Acyl carrier protein poses a problem of mixed chemistry: at this site, exposed hydrophobic side chains lie among carboxylates, and a binder has to cover the surface while compensating for the water it displaces. The binder here is a 93-residue helical minibinder. All structures and changes in binding described below come from calculation, with no experimental measurement.

The target sequence is: MSSELAKSTREDIEEKVKKIVLEHISKDVEKFSSSSKLSEYGADSLDAVEIIMAAEEEFGIEIPDEDAQKMETVEQIAEYISNKKNNN

The starting binder is: SAEDDQVVDEAAADFEGVSEEIVQDLKEAAKKPTASKVMKKYKITDKDKEKLLKLTLKYRVARRKSRRAKRRALKRLLRELIKAILKALRANQ

In silico complex, binder last:
């Protein structure tokens, strides 16, 4: 029971992040996955900033620029958010 | 929010040729900062996008500092976005 709830929370974060990102990608949407690099699917620098801002608002966190620069995929953003919520 | 909608109305009032459709697009963008969607709709040039990116970064910082800073940064971003939209619309005529 308890371990399934923790896993479900992580999957819920990933689903929400993917939903945010899907509003910003412009090509090959059908092939897009959580491991896909956003820049390879049509997200430019402005899209990247707006994705990070939307994630900050959705989850009530602040993501420093140095951390945001390192994240290229839904999977990485979701893992960052999950770690931030668990360690804080 | 009503405050963000008010900033959009204030920014638009300084320009001629801002249709109600443009105002509604800007209000939607301001609620969930999705200026990129507006830029794609009105086919904003890469040069104008670069300036808008700088203003978006300033808005990101300002909204964390204070309501007054957020409002100022949003208005600057909206004014430059309106200029870019009107420029793009004229280029299609």
């Amino acid at each position: 029971m308890s371990s399934e709830l923790a896993k479900s929370t992580r999957e819920d974060i990933e689903e929400k992040v993917k939903k945010i990102v899907l509003e910003h990608i412009s090509k090959d949407v059908e092939k897009f996955s959580s491991s896909s690099k956003l820049s390879e699917y049509g997200a430019d620098s402005l899209d990247a900033v707006e994705i990070i801002m939307a994630a900050e608002e959705e989850f009530g966190i602040e993501i420093p620029d140095e951390d945001a620069q390192k994240m290229e995929t839904v999977e990485q953003i979701a893992e960052y958010i999950s770690n931030k919520k668990n360690n804080n | 929010s009503a405050e963000d909608d008010q900033v959009v109305d204030e920014a638009a009032a300084d320009f001629e040729g801002v249709s109600e459709e443009i105002v509604q697009d800007l209000k939607e963008a301001a609620k969930k900062p999705t200026a990129s969607k507006v830029m794609k709709k009105y086919k904003i040039t890469d040069k104008d996008k670069e300036k808008l990116l700088k203003l978006t970064l300033k808005y990101r910082v300002a909204r964390r500092k204070s309501r007054r800073a957020k409002r100022r940064a949003l208005k600057r971003l909206l004014r430059e976005l309106i200029k870019a939209i009107l420029k793009a619309l004229r280029a299609n005529q």

Each trial makes a replacement in the binder, working from the best design so far, and is judged against that design.

The first trial, T56F, replaces a helix 4 threonine that rests against the target's Leu46 and Met53. Computed binding goes down. The variant cannot be placed reliably on the target, so its contacts are unknown, but a phenyl ring may be too large for the space.

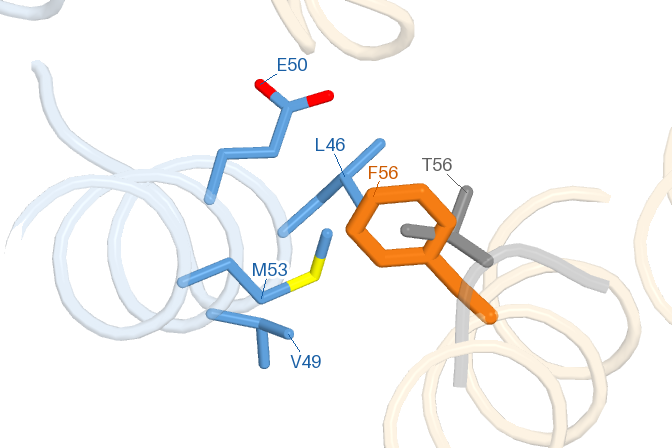
T56F is shown with the old side chain in gray, the new one in orange, and target residues Leu46, Val49, Glu50 and Met53 in blue. In every panel, a dashed line is a polar contact in that particular model; the text counts only contacts that most of the models share.

Farther along helix 4, R63H changes an arginine that forms salt bridges with the target's Glu56 and Glu57, lies against Met53 and hydrogen-bonds to its backbone. Computed binding goes down sharply, and no dependable model of the complex emerges. Lost contacts or an awkward fit of the short, rigid ring could be responsible; this trial alone cannot separate them.

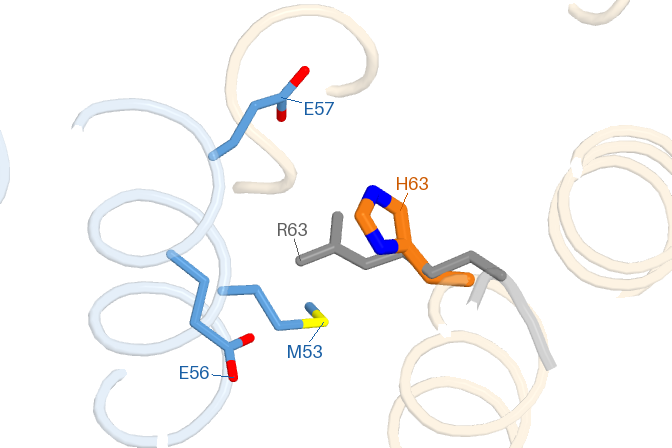
R63H is shown beside the target's Met53, Glu56 and Glu57.

T34S alters a binder loop residue that only grazes the target's His24 and Glu50. Computed binding is essentially unchanged, and threonine stays. The serine hydrogen-bonds to Glu50, while the binder's Lys40 loses its bond to the backbone of His24, so gain and loss may cancel.

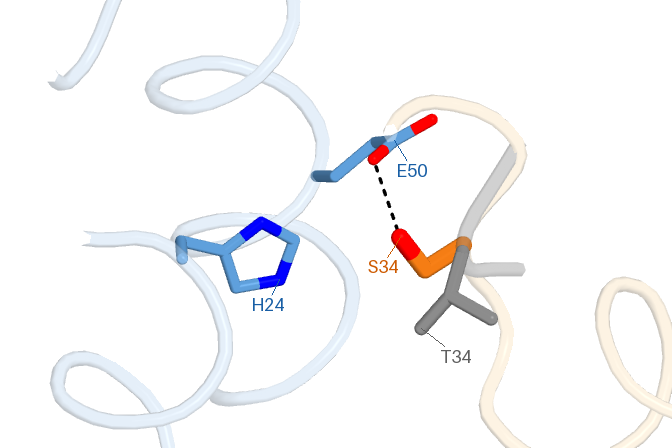
T34S appears with the target's His24 and Glu50.

The binder's Arg60, in helix 4, touches the target's Met53, pairs with Glu56 and Asp65, and hydrogen-bonds to the backbone of Ile63. With R60E, computed binding goes down steeply. The resulting pose is uncertain, but a carboxylate facing two acidic residues would probably be repelled.

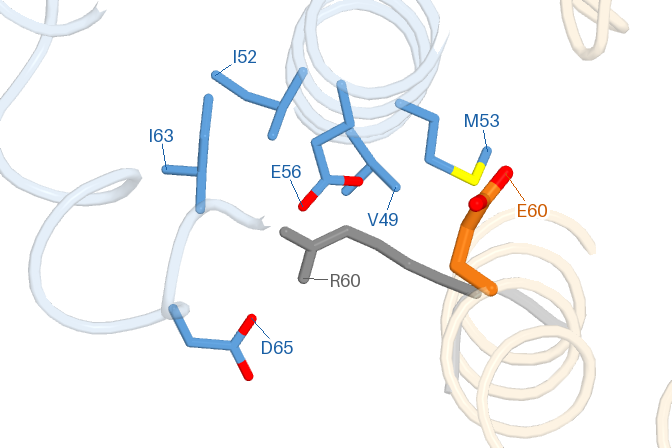
R60E is overlaid on the earlier design's pose, near target residues Met53, Glu56, Ile63 and Asp65.

R63M returns to the arginine that engages the target's Met53, Glu56 and Glu57. Computed binding holds about level, and arginine is retained. Methionine only brushes Met53, though the binder's Pro33 gains contacts with target residues His24, Glu50 and Ala54. The salt bridges thus appear dispensable, suggesting that histidine's difficulty lies in its shape or polarity.

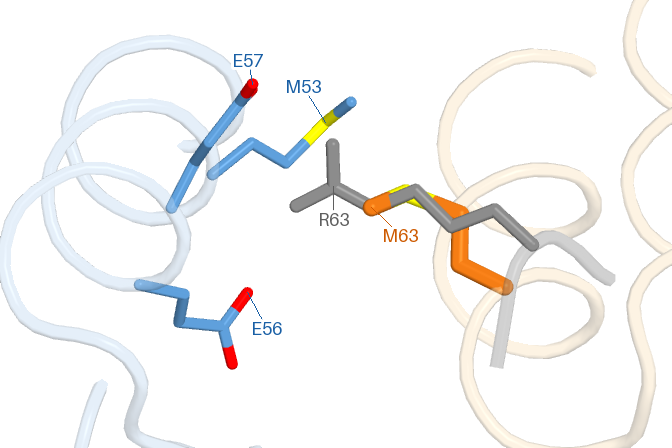
R63M is drawn with the target's Met53, Glu56 and Glu57.

T56N puts an amide in place of the threonine beside the target's Leu46 and Met53. Computed binding goes down, leaving no trustworthy pose to inspect. Together with the phenylalanine result, this suggests that threonine's compact, partly nonpolar shape suits the patch better than added bulk or polarity.

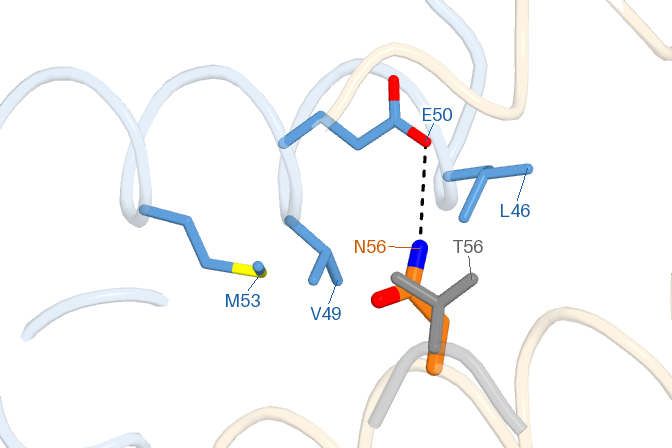
T56N is shown among target residues Leu46, Val49, Glu50 and Met53.

K49R exchanges a helix 4 lysine whose partner is the target's Asp44. Computed binding goes up substantially, and the variant becomes the best design so far. Arginine bridges both Asp44 and Asp47 and leans on Leu46 of the target. Its broad guanidinium group probably accounts for the gain, which comes even as the binder's Ser36 gives up side-chain hydrogen bonds to the target's His24 and Glu50.

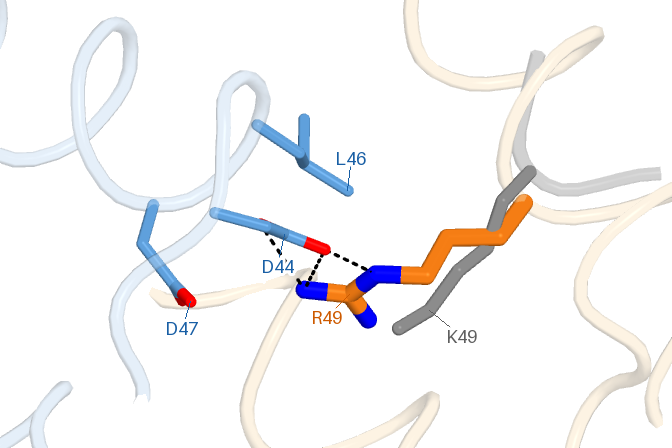
K49R appears beside the target's Asp44, Leu46 and Asp47.

R49N then replaces this arginine, with its hold on the target's Asp44, Asp47 and Leu46. Computed binding goes down by a wide margin, so arginine remains. Asparagine scarcely reaches Asp44 and Leu46 and forms no salt bridge, implying that the position needs length and positive charge.

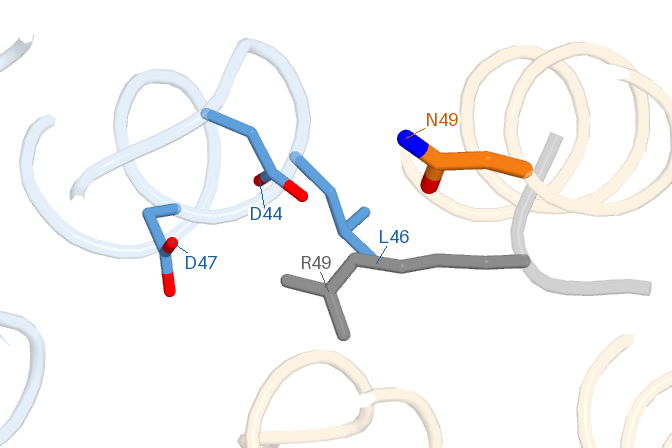
R49N is drawn with target residues Asp44, Leu46 and Asp47.

In helix 3, S36K changes a serine that touches the target's Leu46, hydrogen-bonds to Asp47 and uses its backbone to bond with Glu50. Computed binding goes down. The lysine contacts the target's His24 and pairs with Asp47, but the binder's Lys40 loses its own bridge to that aspartate. The longer side chain seems to compete with an existing interaction.

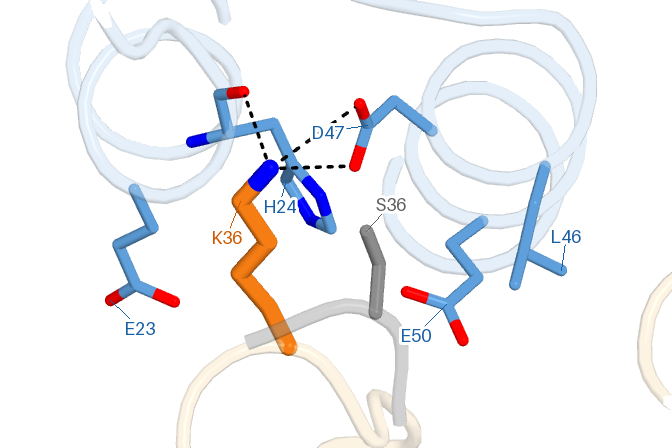
S36K is shown with the target's Glu23, His24, Leu46, Asp47 and Glu50.

One helical turn away, K40R replaces the lysine that pairs with the target's Asp47 and hydrogen-bonds to the backbone of His24. Computed binding goes up strongly, and the replacement is carried forward with K49R. Arginine preserves both interactions, adds a bond to the backbone of the target's Gly42 and settles against Ser26. Its several hydrogen-bond donors likely let it serve backbone carbonyls and a carboxylate at once.

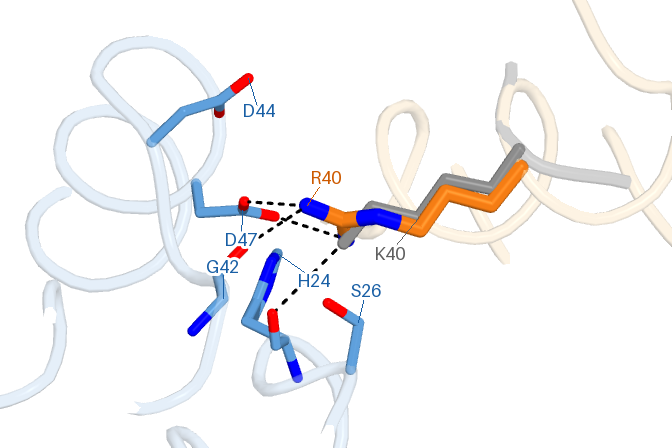
K40R appears among target residues His24, Ser26, Gly42, Asp44 and Asp47.

P33H alters a loop proline that lies against the target's Glu50, Met53 and Ala54, its backbone hydrogen-bonded to His24. Computed binding goes up, and histidine joins the best design so far. It keeps those contacts and extends to the target's Glu57, touching it and forming a hydrogen bond. The wider coverage plausibly outweighs a lost salt bridge between the binder's Lys32 and the target's Glu23.

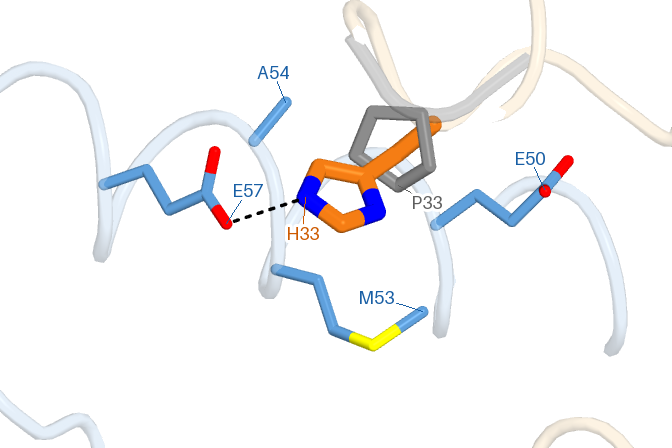
P33H is drawn beside the target's Glu50, Met53, Ala54 and Glu57.

R60K revisits the arginine that meets the target's Met53, Glu56, Ile63 and Asp65. There is no clear change in computed binding, and arginine stays. Lysine retains only the Met53 contact and the Asp65 bridge. Set beside R60E, this suggests that positive charge matters more here than arginine's full network of bonds.

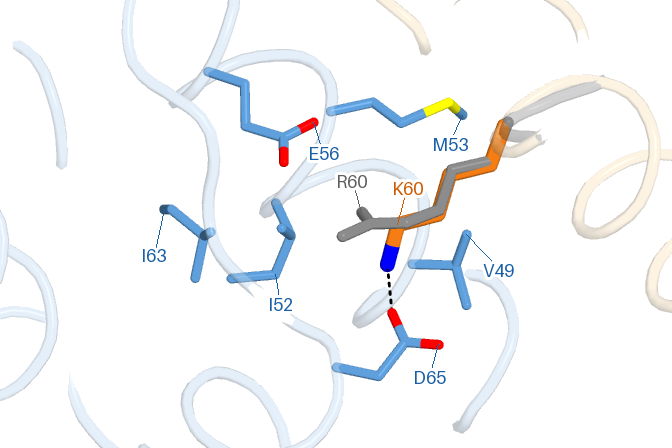
R60K is shown near target residues Met53, Glu56, Ile63 and Asp65.

H33F swaps the histidine that spans the target's Glu50, Met53 and Ala54 and hydrogen-bonds to Glu57. Computed binding stays about the same, so histidine is kept. Phenylalanine covers the same residues without the bond to Glu57, which points to ring packing as the likelier source of histidine's advantage over proline.

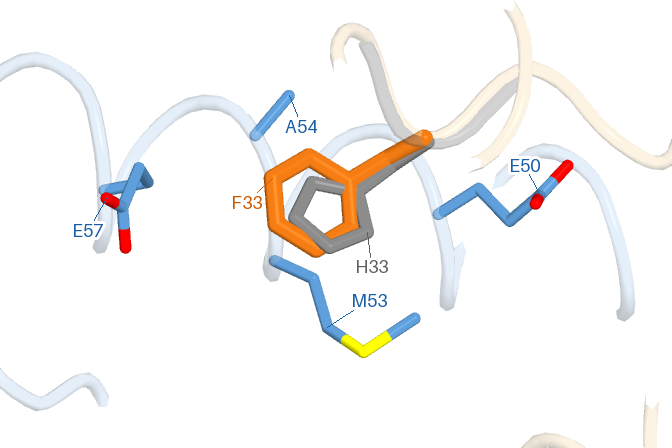
H33F appears with the target's Glu50, Met53, Ala54 and Glu57.

R63L introduces a branched side chain where arginine contacts the target's Met53, Glu56 and Glu57. Computed binding hardly moves, and the replacement is set aside. Like methionine, leucine makes only glancing contact with Met53, further evidence that these salt bridges contribute little overall.

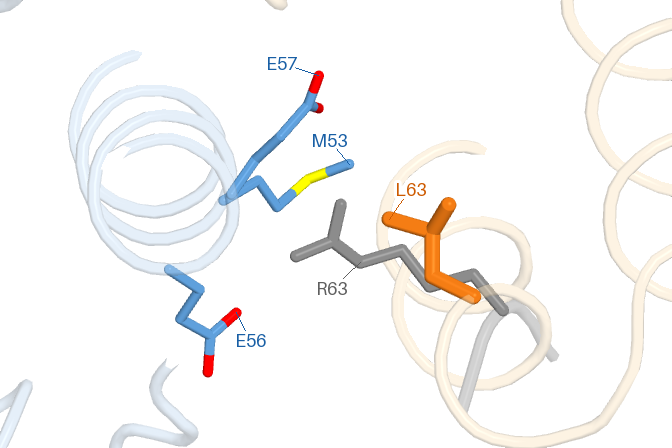
R63L is drawn beside target residues Met53, Glu56 and Glu57.

S36H places a ring at the serine next to the target's Leu46, Asp47 and Glu50. Computed binding goes down heavily. Only the backbone bond to Glu50 survives, and the binder's Arg40 loses its contacts with the target's Ser26 and Gly42. As with lysine, a larger residue here appears to disturb the binder's position 40.

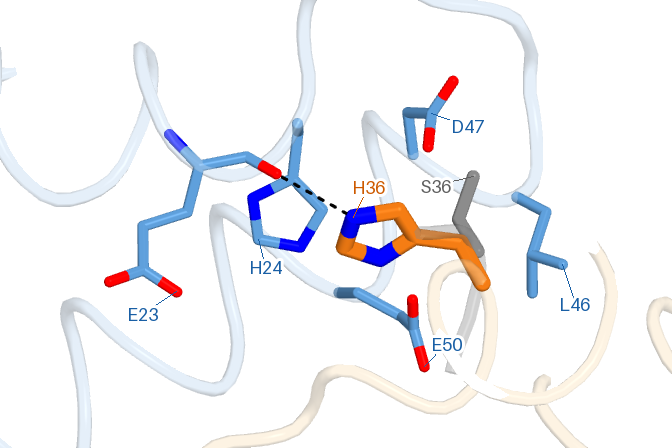
S36H is shown among the target's Glu23, His24, Leu46, Asp47 and Glu50.

R64E reverses the charge of a helix 4 arginine that pairs with the target's Glu56 and bonds to the backbone of Ile63. Computed binding is about unchanged, and arginine is retained. The glutamate loses both interactions and sits near the target's similarly charged Glu62, so the contacts do not explain this tolerance.

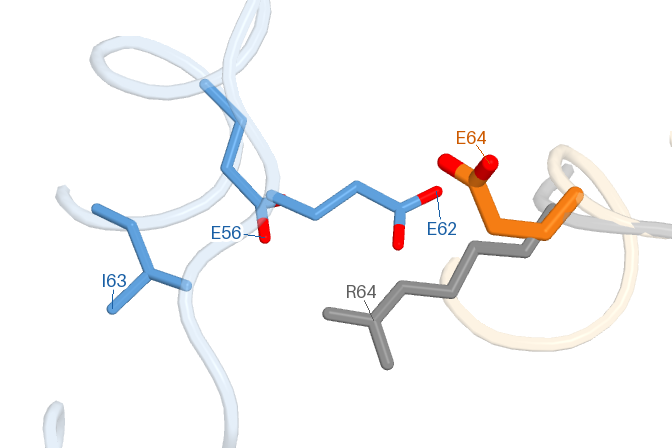
R64E appears with target residues Glu56, Glu62 and Ile63.

The best design overall carries P33H+K40R+K49R. Its computed binding is far above that of the start, and its interface is predicted with confidence.

Its sequence is: SAEDDQVVDEAAADFEGVSEEIVQDLKEAAKKHTASKVMRKYKITDKDREKLLKLTLKYRVARRKSRRAKRRALKRLLRELIKAILKALRANQ

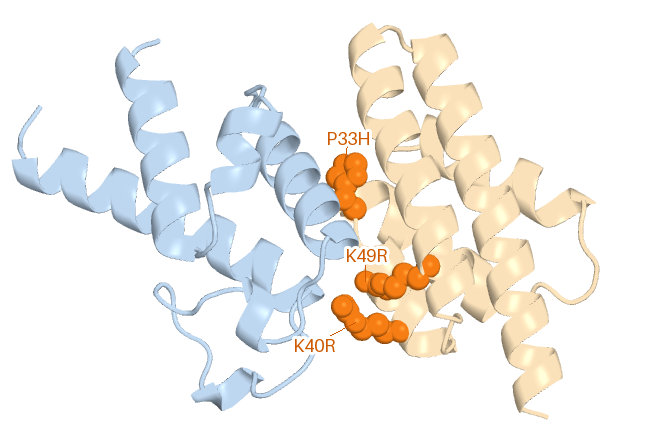
The whole final complex is shown with the target in pale blue, the binder in pale orange, and side chains that differ from the start as orange spheres.

The predictions favor a binder that covers the target's Leu46, Val49 and Met53 and reaches the surrounding acids with well-placed positive charges. In the model, the binder's Met39, Leu53, Leu57 and Tyr59 supply much of that cover, although no trial tests them. The largest computed gains come from arginines at binder positions 40 and 49, which converge on the target's Asp47 while also engaging nearby backbone and Asp44, respectively. Binder position 60 favors a positive side chain, either arginine or lysine, and position 33 an aromatic ring, either histidine or phenylalanine.

The predictions also favor keeping the binder's compact Ser36 and Thr56. They argue against bulk at either position, asparagine at 49 or 56, an acid at 60 and histidine at 63. By contrast, the salt bridges of the binder's Arg63 and Arg64 can each be lost with little computed effect, so on this acidic surface the placement of a charge appears to matter more than the total.